Researcher: The target is a DUF4262 domain-containing protein from Erythrobacteraceae, possibly a single domain of it: MARQAHAGVGMLQRFRDWIDDARLQAHDSSLLKKIKKFGWTATYVYGDGDEDHQDFAYTLGFSDFAAPELIVFNFDPQLVNGLFWQYFEYQKSGRGLVDGLVFRIPEMDGFECTLRKAVKPQTWERHVFDTIRYSRMQGRGNRPEVMQIVWPSAATGQYPWSPGCPETVITSQPALFEGNPPAGAPMVDLPL

The starting design is a 64-residue minibinder: MKVIIFISMQYDPEKDERIFDVRIDVIDDDGELKVYDLTIRLPPTDNPFDEVVKQAREFVKEKQ

The predicted pose of the binder on its target:
């Protein structure tokens, strides 16, 4: 009974979740071990490139610290883990991960990114499946809070919400957020 | 056919290697789902995630 999707309860998503549970025990054990050891972990996702191909990575375990989980699209996976650690340490200091928060790493040639609250349903319907599974295991439901890390054009500094932002920067990062970031959002310089 | 690759990574300090736990979802043209699990160990390399994705895709081709 517990292993079968119920008809009439989001059947396709529930069926996939059920199948994934049965077949992901080794994968889930690996993720849970890392959360236990480090407080959080990440999943890196690579899709088939025939259509709107969106590679992304997202965290699990930030919610144990009452912080939103993070997602980033089409970003260098060699740098993703370190970037997630910077946000993790920031939130541990008692400073909130909020919509519009800008991180700058001057020592990385002025690297910058902006955090945006994910509000669109595709966040949970298409992307953060391991995070949802973890949220359920912890009794926290199906819609853990998520924020998207948004990177600007390296050439122009423009973000997807800025006029004139290069189309490739926009299309590489499906917007899970809405509108412009809040005026006066905090900006933080981080060490390397 | 649609292929989705899920990767988690850990480091083995005794061997100075990265260990990648890889799940591969393959959805055929009939909509049937097959799931594969791999573990890939790599020595230090410049683009380890690209190599893991390459090996995962080659694995799927061999299963077809």
């Amino acid at each position: 009974m517990a292993r079968q999707a119920h008809a009439g309860v989001g059947m396709l998503q529930r069926f996939r979740d059920w199948i994934d549970d049965a077949r992901l025990q080794a994968h889930d054990s690996s993720l849970l071990k890392k959360i236990k050891k480090f407080g959080w972990t990440a999943t890196y996702v690579y899709g088939d490139g025939d259509e709107d191909h969106q590679d992304f990575a997202y965290t699990l375990g930030f919610s144990d610290f009452a912080a939103p989980e993070l997602i980033v699209f089409n970003f260098d996976p060699q740098l993703v883990n370190g970037l997630f650690w910077q946000y993790f340490e920031y939130q541990k200091s008692g400073r909130g991960l909020v919509d519009g928060l800008v991180f700058r790493i001057p020592e990385m040639d002025g690297f910058e990114c902006t955090l945006r609250k994910a509000v669109k349903p595709q966040t949970w319907e298409r992307h953060v499946f391991d995070t949802i599974r973890y949220s359920r295991m912890q009794g926290r439901g199906n819609r853990p809070e998520v924020m998207q890390i948004v990177w600007p054009s390296a050439a122009t500094g423009q973000y997807p919400w800025s006029p004139g932002c290069p189309e490739t920067v926009i299309t590489s990062q499906p917007a899970l957020f809405e509108g412009n970031p809040p005026a006066g959002a905090p900006m933080v310089d981080l060490p390397l | 056919m649609k292929v989705i690759i899920f990767i988690s990574m850990q480091y083995d300090p005794e061997k100075d290697e990265r260990i990648f736990d890889v799940r591969i979802d393959v959805i055929d043209d009939d909509g049937e789902l097959k799931v594969y699990d791999l573990t890939i160990r790599l020595p230090p390399t410049d683009n380890p995630f690209d190599e893991v994705v390459k090996q995962a895709r080659e694995f799927v081709k061999e299963k077809q």

Where does it sit?

Modeller: Its first strand pairs with the target's edge around Tyr44 and Tyr46. Its second and third strands face a target helix running past Arg23, His27 and Lys34, while its own helix lies against the target's Tyr44, Tyr46, Pro77 and Gln78. All the complexes here are computer models, and the binding outcomes are predicted from them rather than measured.

Researcher: The first trial is S8N. Ser8, in the binder's first strand, hydrogen-bonds to the target's Lys34. Would you anticipate weaker binding than with the starting design?

Modeller: Yes, weaker binding is predicted. Asn8 keeps that bond, adds others to the target's Thr41 and the Ala42 backbone, and rests against Leu31 and Lys34. Those gains don't explain the loss, though the larger amide may fit less comfortably.

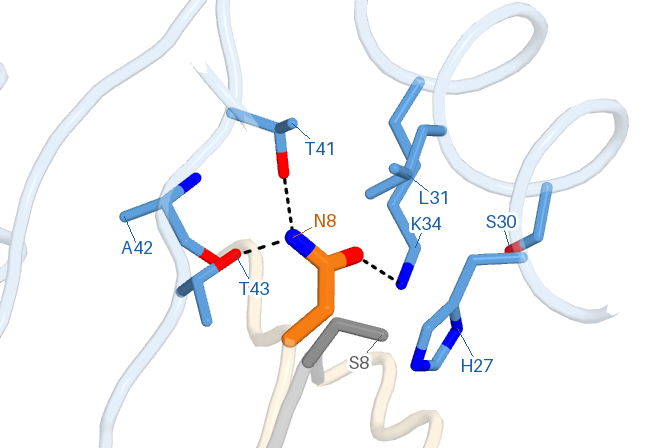
S8N near the target's Leu31, Lys34, Thr41 and Ala42, with the old side chain gray, the new one orange and target residues blue. Only one of the repeated predictions is pictured each time, with dashes for its possible hydrogen bonds; the text counts only contacts that most of the models share.

Researcher: The binder's Ile7 pairs backbones with the target's Tyr44 and leans on Tyr46. How does I7Q alter the interaction?

Modeller: It is predicted to be greatly diminished, with no reliable placement of the binder. Glutamine probably brings a polar amide where the tyrosine ring suits a hydrocarbon neighbour.

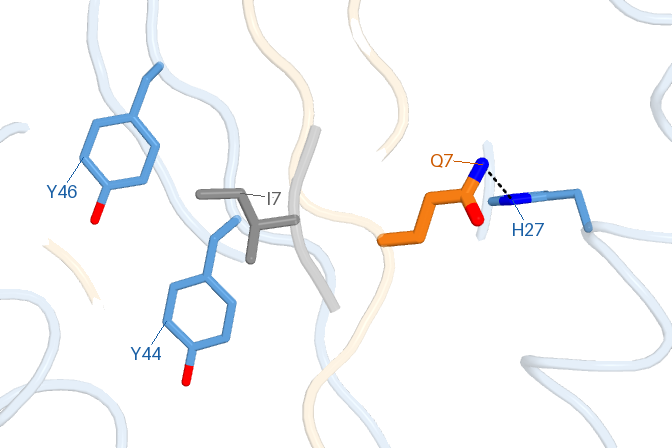
I7Q beside the target's His27, Tyr44 and Tyr46.

Researcher: Phe49, on the binder's helix, nestles against the target's Tyr44, Tyr46 and Pro77. Can F49Y be regarded as beneficial?

Modeller: No, it is predicted to be highly detrimental, and the docking becomes uncertain. Only a hydroxyl is added, so I infer that this niche lacks either room or a bonding partner for it.

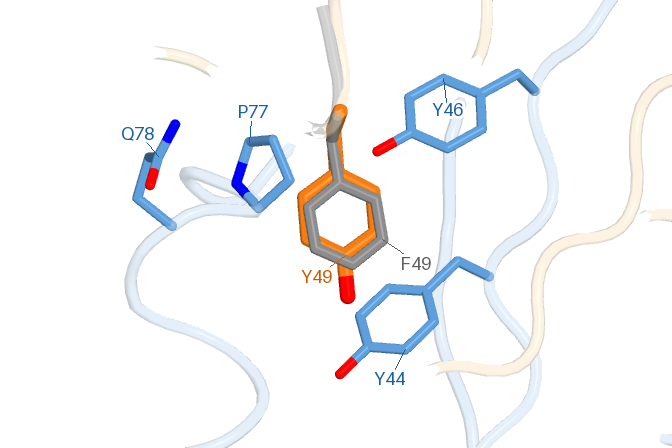
F49Y among the target's Tyr44, Tyr46, Pro77 and Gln78.

Researcher: The binder's Ile5 makes a backbone hydrogen bond with the target's Tyr46. Would I5W disrupt binding?

Modeller: Yes, severe disruption is predicted, leaving no trustworthy arrangement of the pair. Isoleucine branches close to the backbone, which favors a strand. Tryptophan gives that up, and its bulk may also crowd the pairing.

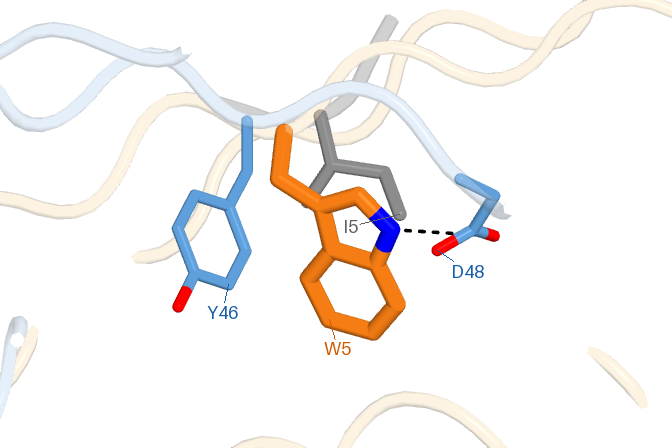
I5W near the target's Tyr46 and Asp48.

Researcher: Earlier in that strand, the binder's Val3 bonds backbone to backbone with the target's Asp48. Would you keep V3I or drop it?

Modeller: Either way; predicted binding hardly shifts. Ile3 retains the bond and valine's branching, and its extra carbon finds no new partner. The starting design remains the working design.

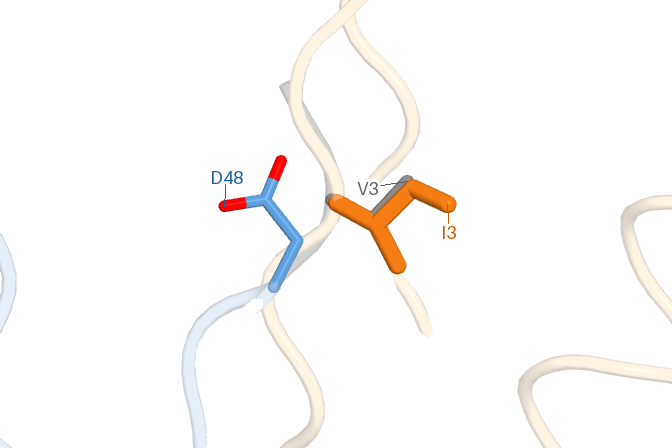
V3I next to the target's Asp48.

Researcher: Met9, also in the binder's first strand, only grazes the target's Lys34. Might M9L bind more poorly?

Modeller: Yes, much poorer binding is expected. Yet Leu9 meets the target's Tyr44 and Asn81, and the binder's Gln10 gains contacts with Phe38 and the Trp40 backbone. The contacts leave the drop unexplained; perhaps methionine's flexibility matters here.

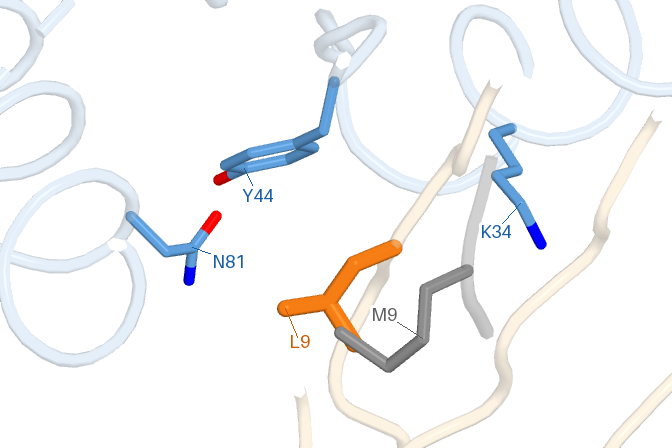
M9L with the target's Lys34, Tyr44 and Asn81.

Researcher: F49I returns to the binder ring that touches the target's Tyr44, Tyr46 and Pro77. Would you anticipate weaker binding than with the working design?

Modeller: Yes, far weaker binding is anticipated, with no dependable docked structure. Isoleucine is nonpolar but lacks the flat ring. Taken with the tyrosine result, this suggests the niche needs phenylalanine's particular shape as well as its greasiness.

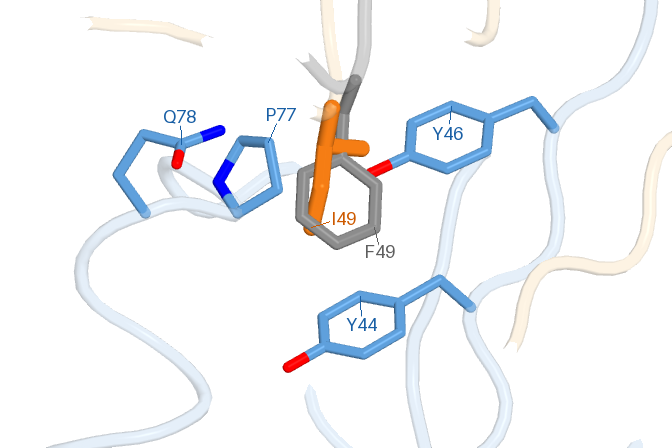
F49I among the target's Tyr44, Tyr46, Pro77 and Gln78.

Researcher: And how does I5M alter the interaction, at the binder position whose backbone pairs with the target's Tyr46?

Modeller: The modelled interaction is diminished, though less than with tryptophan. Met5 keeps the backbone bond. Both replacements lose isoleucine's branching, which may help brace the strand, and the slimmer methionine is presumably easier to accommodate.

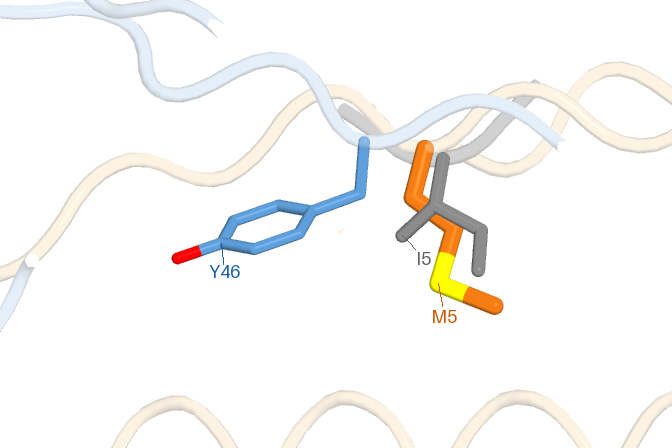
I5M beside the target's Tyr46.

Researcher: The binder's Met1 lies in a terminal loop and just brushes the target's Asp48. Is M1I beneficial?

Modeller: No, it is computed to be detrimental. Ile1 has the same marginal contact, so the interface offers no clear explanation.

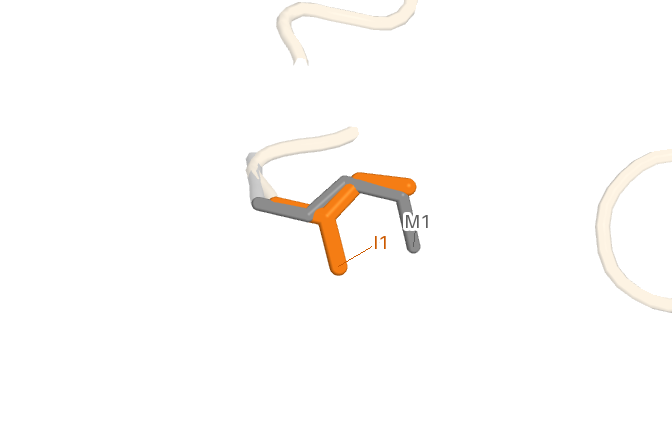
M1I, with no target residue close enough to be drawn.

Researcher: V3L revisits the binder residue whose backbone bonds to the target's Asp48. Would it disrupt binding?

Modeller: Yes, predicted binding weakens. Leu3 keeps the bond and now presses against Asp48, but a hydrocarbon gains little from an acidic neighbour. Leucine also branches farther from the backbone than valine or isoleucine, so it may support the strand less well.

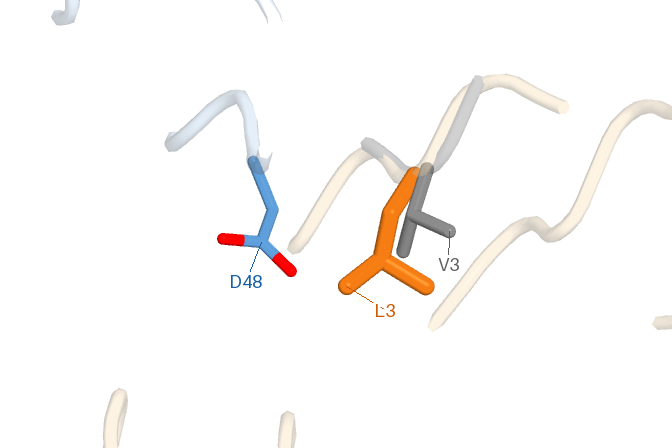
V3L next to the target's Asp48.

Researcher: In the binder's second strand, Arg23 lies against the target's Leu24. Would you keep R23M or drop it?

Modeller: Keep it; predicted binding improves, and this becomes the working design. Met23 settles against the target's His27, and the binder's Ile4 picks up the target's His53. A neutral, flexible chain probably suits this leucine and histidine patch, and it removes a positive charge facing a helix that carries arginines of its own.

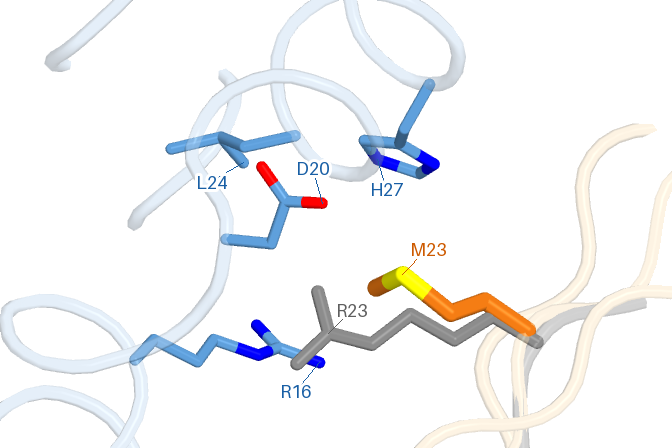
R23M facing the target's Arg16, Asp20, Leu24 and His27.

Researcher: In that working design, the binder's Val3 only skims the target's Tyr46, Gly47 and Asp48. Might V3Q bind more poorly?

Modeller: Yes, poorer binding is expected. Gln3 makes backbone hydrogen bonds with the target's Asp48, and the binder's Val35 reaches the target's Ile19, but the contact between binder Ile4 and target His53 disappears. Like leucine, glutamine lacks a branch next to the backbone, which again suggests that strand shape matters.

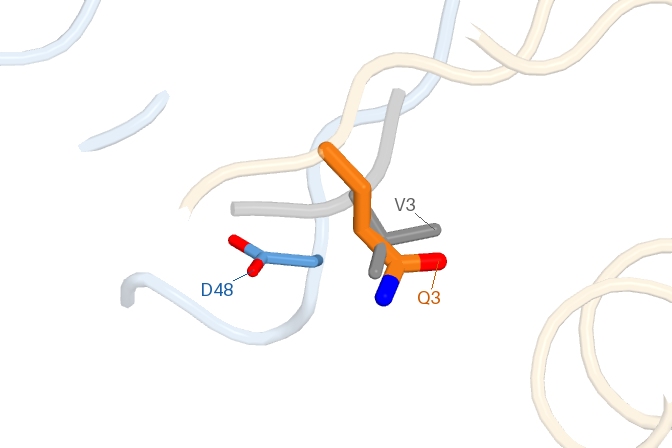
V3Q next to the target's Asp48.

Researcher: Asp37, in the binder's third strand, makes only glancing contact with the target's Arg23. Would you anticipate weaker binding from D37Y?

Modeller: No, better binding is anticipated, so it joins R23M in the working design. Tyr37 lies against the target's Ala26 and His27, and the binder's Phe6 touches the target's Thr43, as it does in the starting design. The broad ring likely covers helix surface that the short aspartate leaves open.

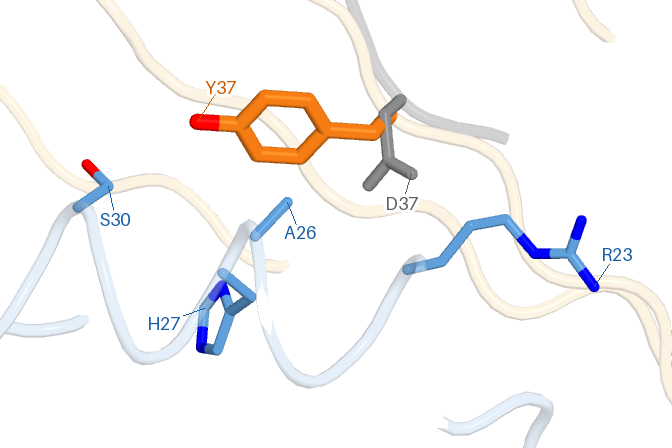
D37Y by the target's Arg23, Ala26, His27 and Ser30.

Researcher: Gln10, in the binder's first strand, rests against the target's Lys34. How does Q10E alter the interaction?

Modeller: It is predicted to be enhanced, and the swap is carried forward. Glu10 forms salt bridges with the target's Lys34 and Lys37 and touches Phe38, while the binder's Tyr37 gains contact with the target's Arg23. Glutamate is almost the same size as glutamine, so matching its charge to the two lysines is the likely benefit.

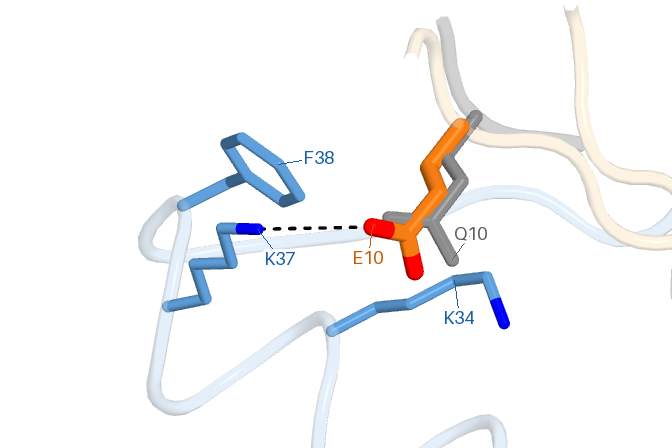
Q10E with the target's Lys34, Lys37 and Phe38.

Researcher: Val35, in the binder's third strand, touches the target's Arg23 and hydrogen-bonds to it through the backbone. Can V35I be regarded as beneficial?

Modeller: No, it is predicted to be inconsequential, so Val35 stays. Ile35 preserves both contacts and also reaches the target's Asp20. An added methyl beside an acid presumably offers little.

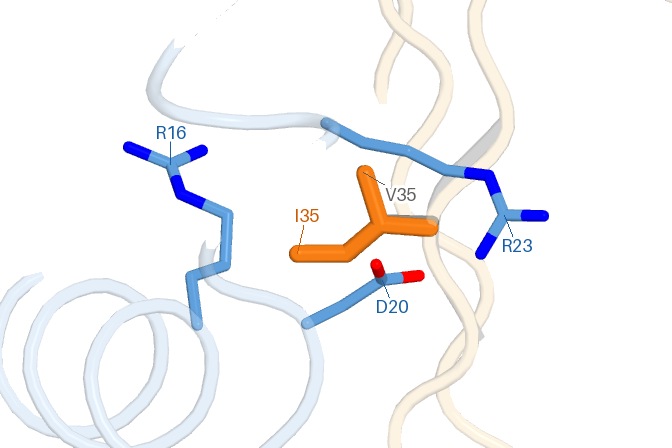
V35I near the target's Arg16, Asp20 and Arg23.

Researcher: Asp21, in the binder's second strand, sits against the target's Ser30, hydrogen-bonds to it and forms a salt bridge with Lys34. Would D21W disrupt binding?

Modeller: Yes, predicted binding falls sharply. Trp21 still hydrogen-bonds to Ser30, but the salt bridge is gone. The binder's Ser8 and Glu10 also lose their snug contact with the target's Lys34, and its Met9 parts from the target's Asn81. The lost charge and added bulk probably unsettle the whole cluster around that lysine.

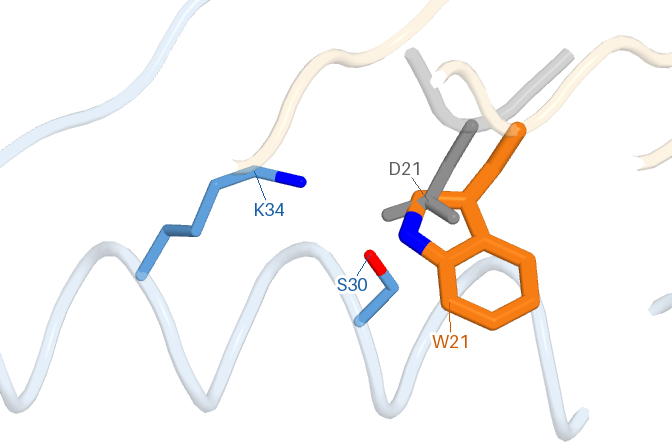
D21W beside the target's Ser30 and Lys34.

Researcher: Which design comes out best overall?

Modeller: The one carrying R23M, D37Y and Q10E. It has a confidently modelled interface and is predicted to bind far better than the starting design: MKVIIFISMEYDPEKDERIFDVMIDVIDDDGELKVYYLTIRLPPTDNPFDEVVKQAREFVKEKQ

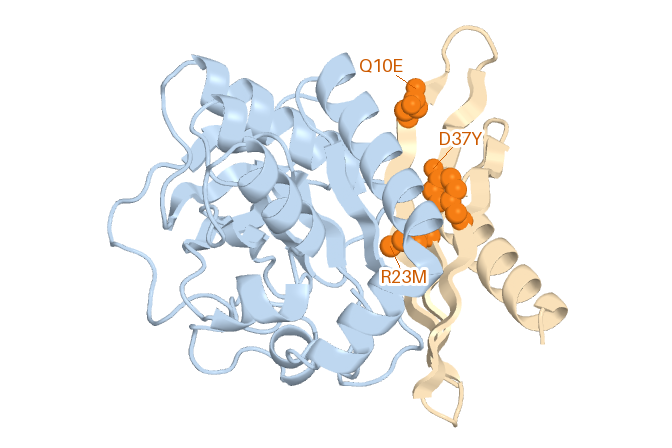
The whole final complex, with the target pale blue, the binder pale orange and the side chains that differ from the start as orange spheres.

Researcher: What does this target want from a binder?

Modeller: The predictions favor a strand that pairs with the target's Tyr44 to Asp48 stretch, with branched, nonpolar side chains: valine or isoleucine at binder position 3, and isoleucine at 5 and 7. They also favor phenylalanine at binder position 49, against the target's Tyr44, Pro77 and Gln78.

Along the target's helix, the preference changes with the surface. Its Leu24, Ala26 and His27 suit uncharged side chains, such as the binder's Met23 and Tyr37, while valine or isoleucine serves at binder position 35. The target's Lys34 and Lys37 suit acids, with the binder's Glu10 bridging to both and its Asp21 to Lys34. Beside these, the predictions prefer the binder's small Ser8 and flexible Met9.

They argue against bulky rings at binder positions 5 and 21, a polar amide at 7, tyrosine or isoleucine at 49, and leucine or glutamine at 3. Nor do they reward extra contacts as such: Asn8 and Leu9 both touch more of the target, yet both are predicted to weaken binding.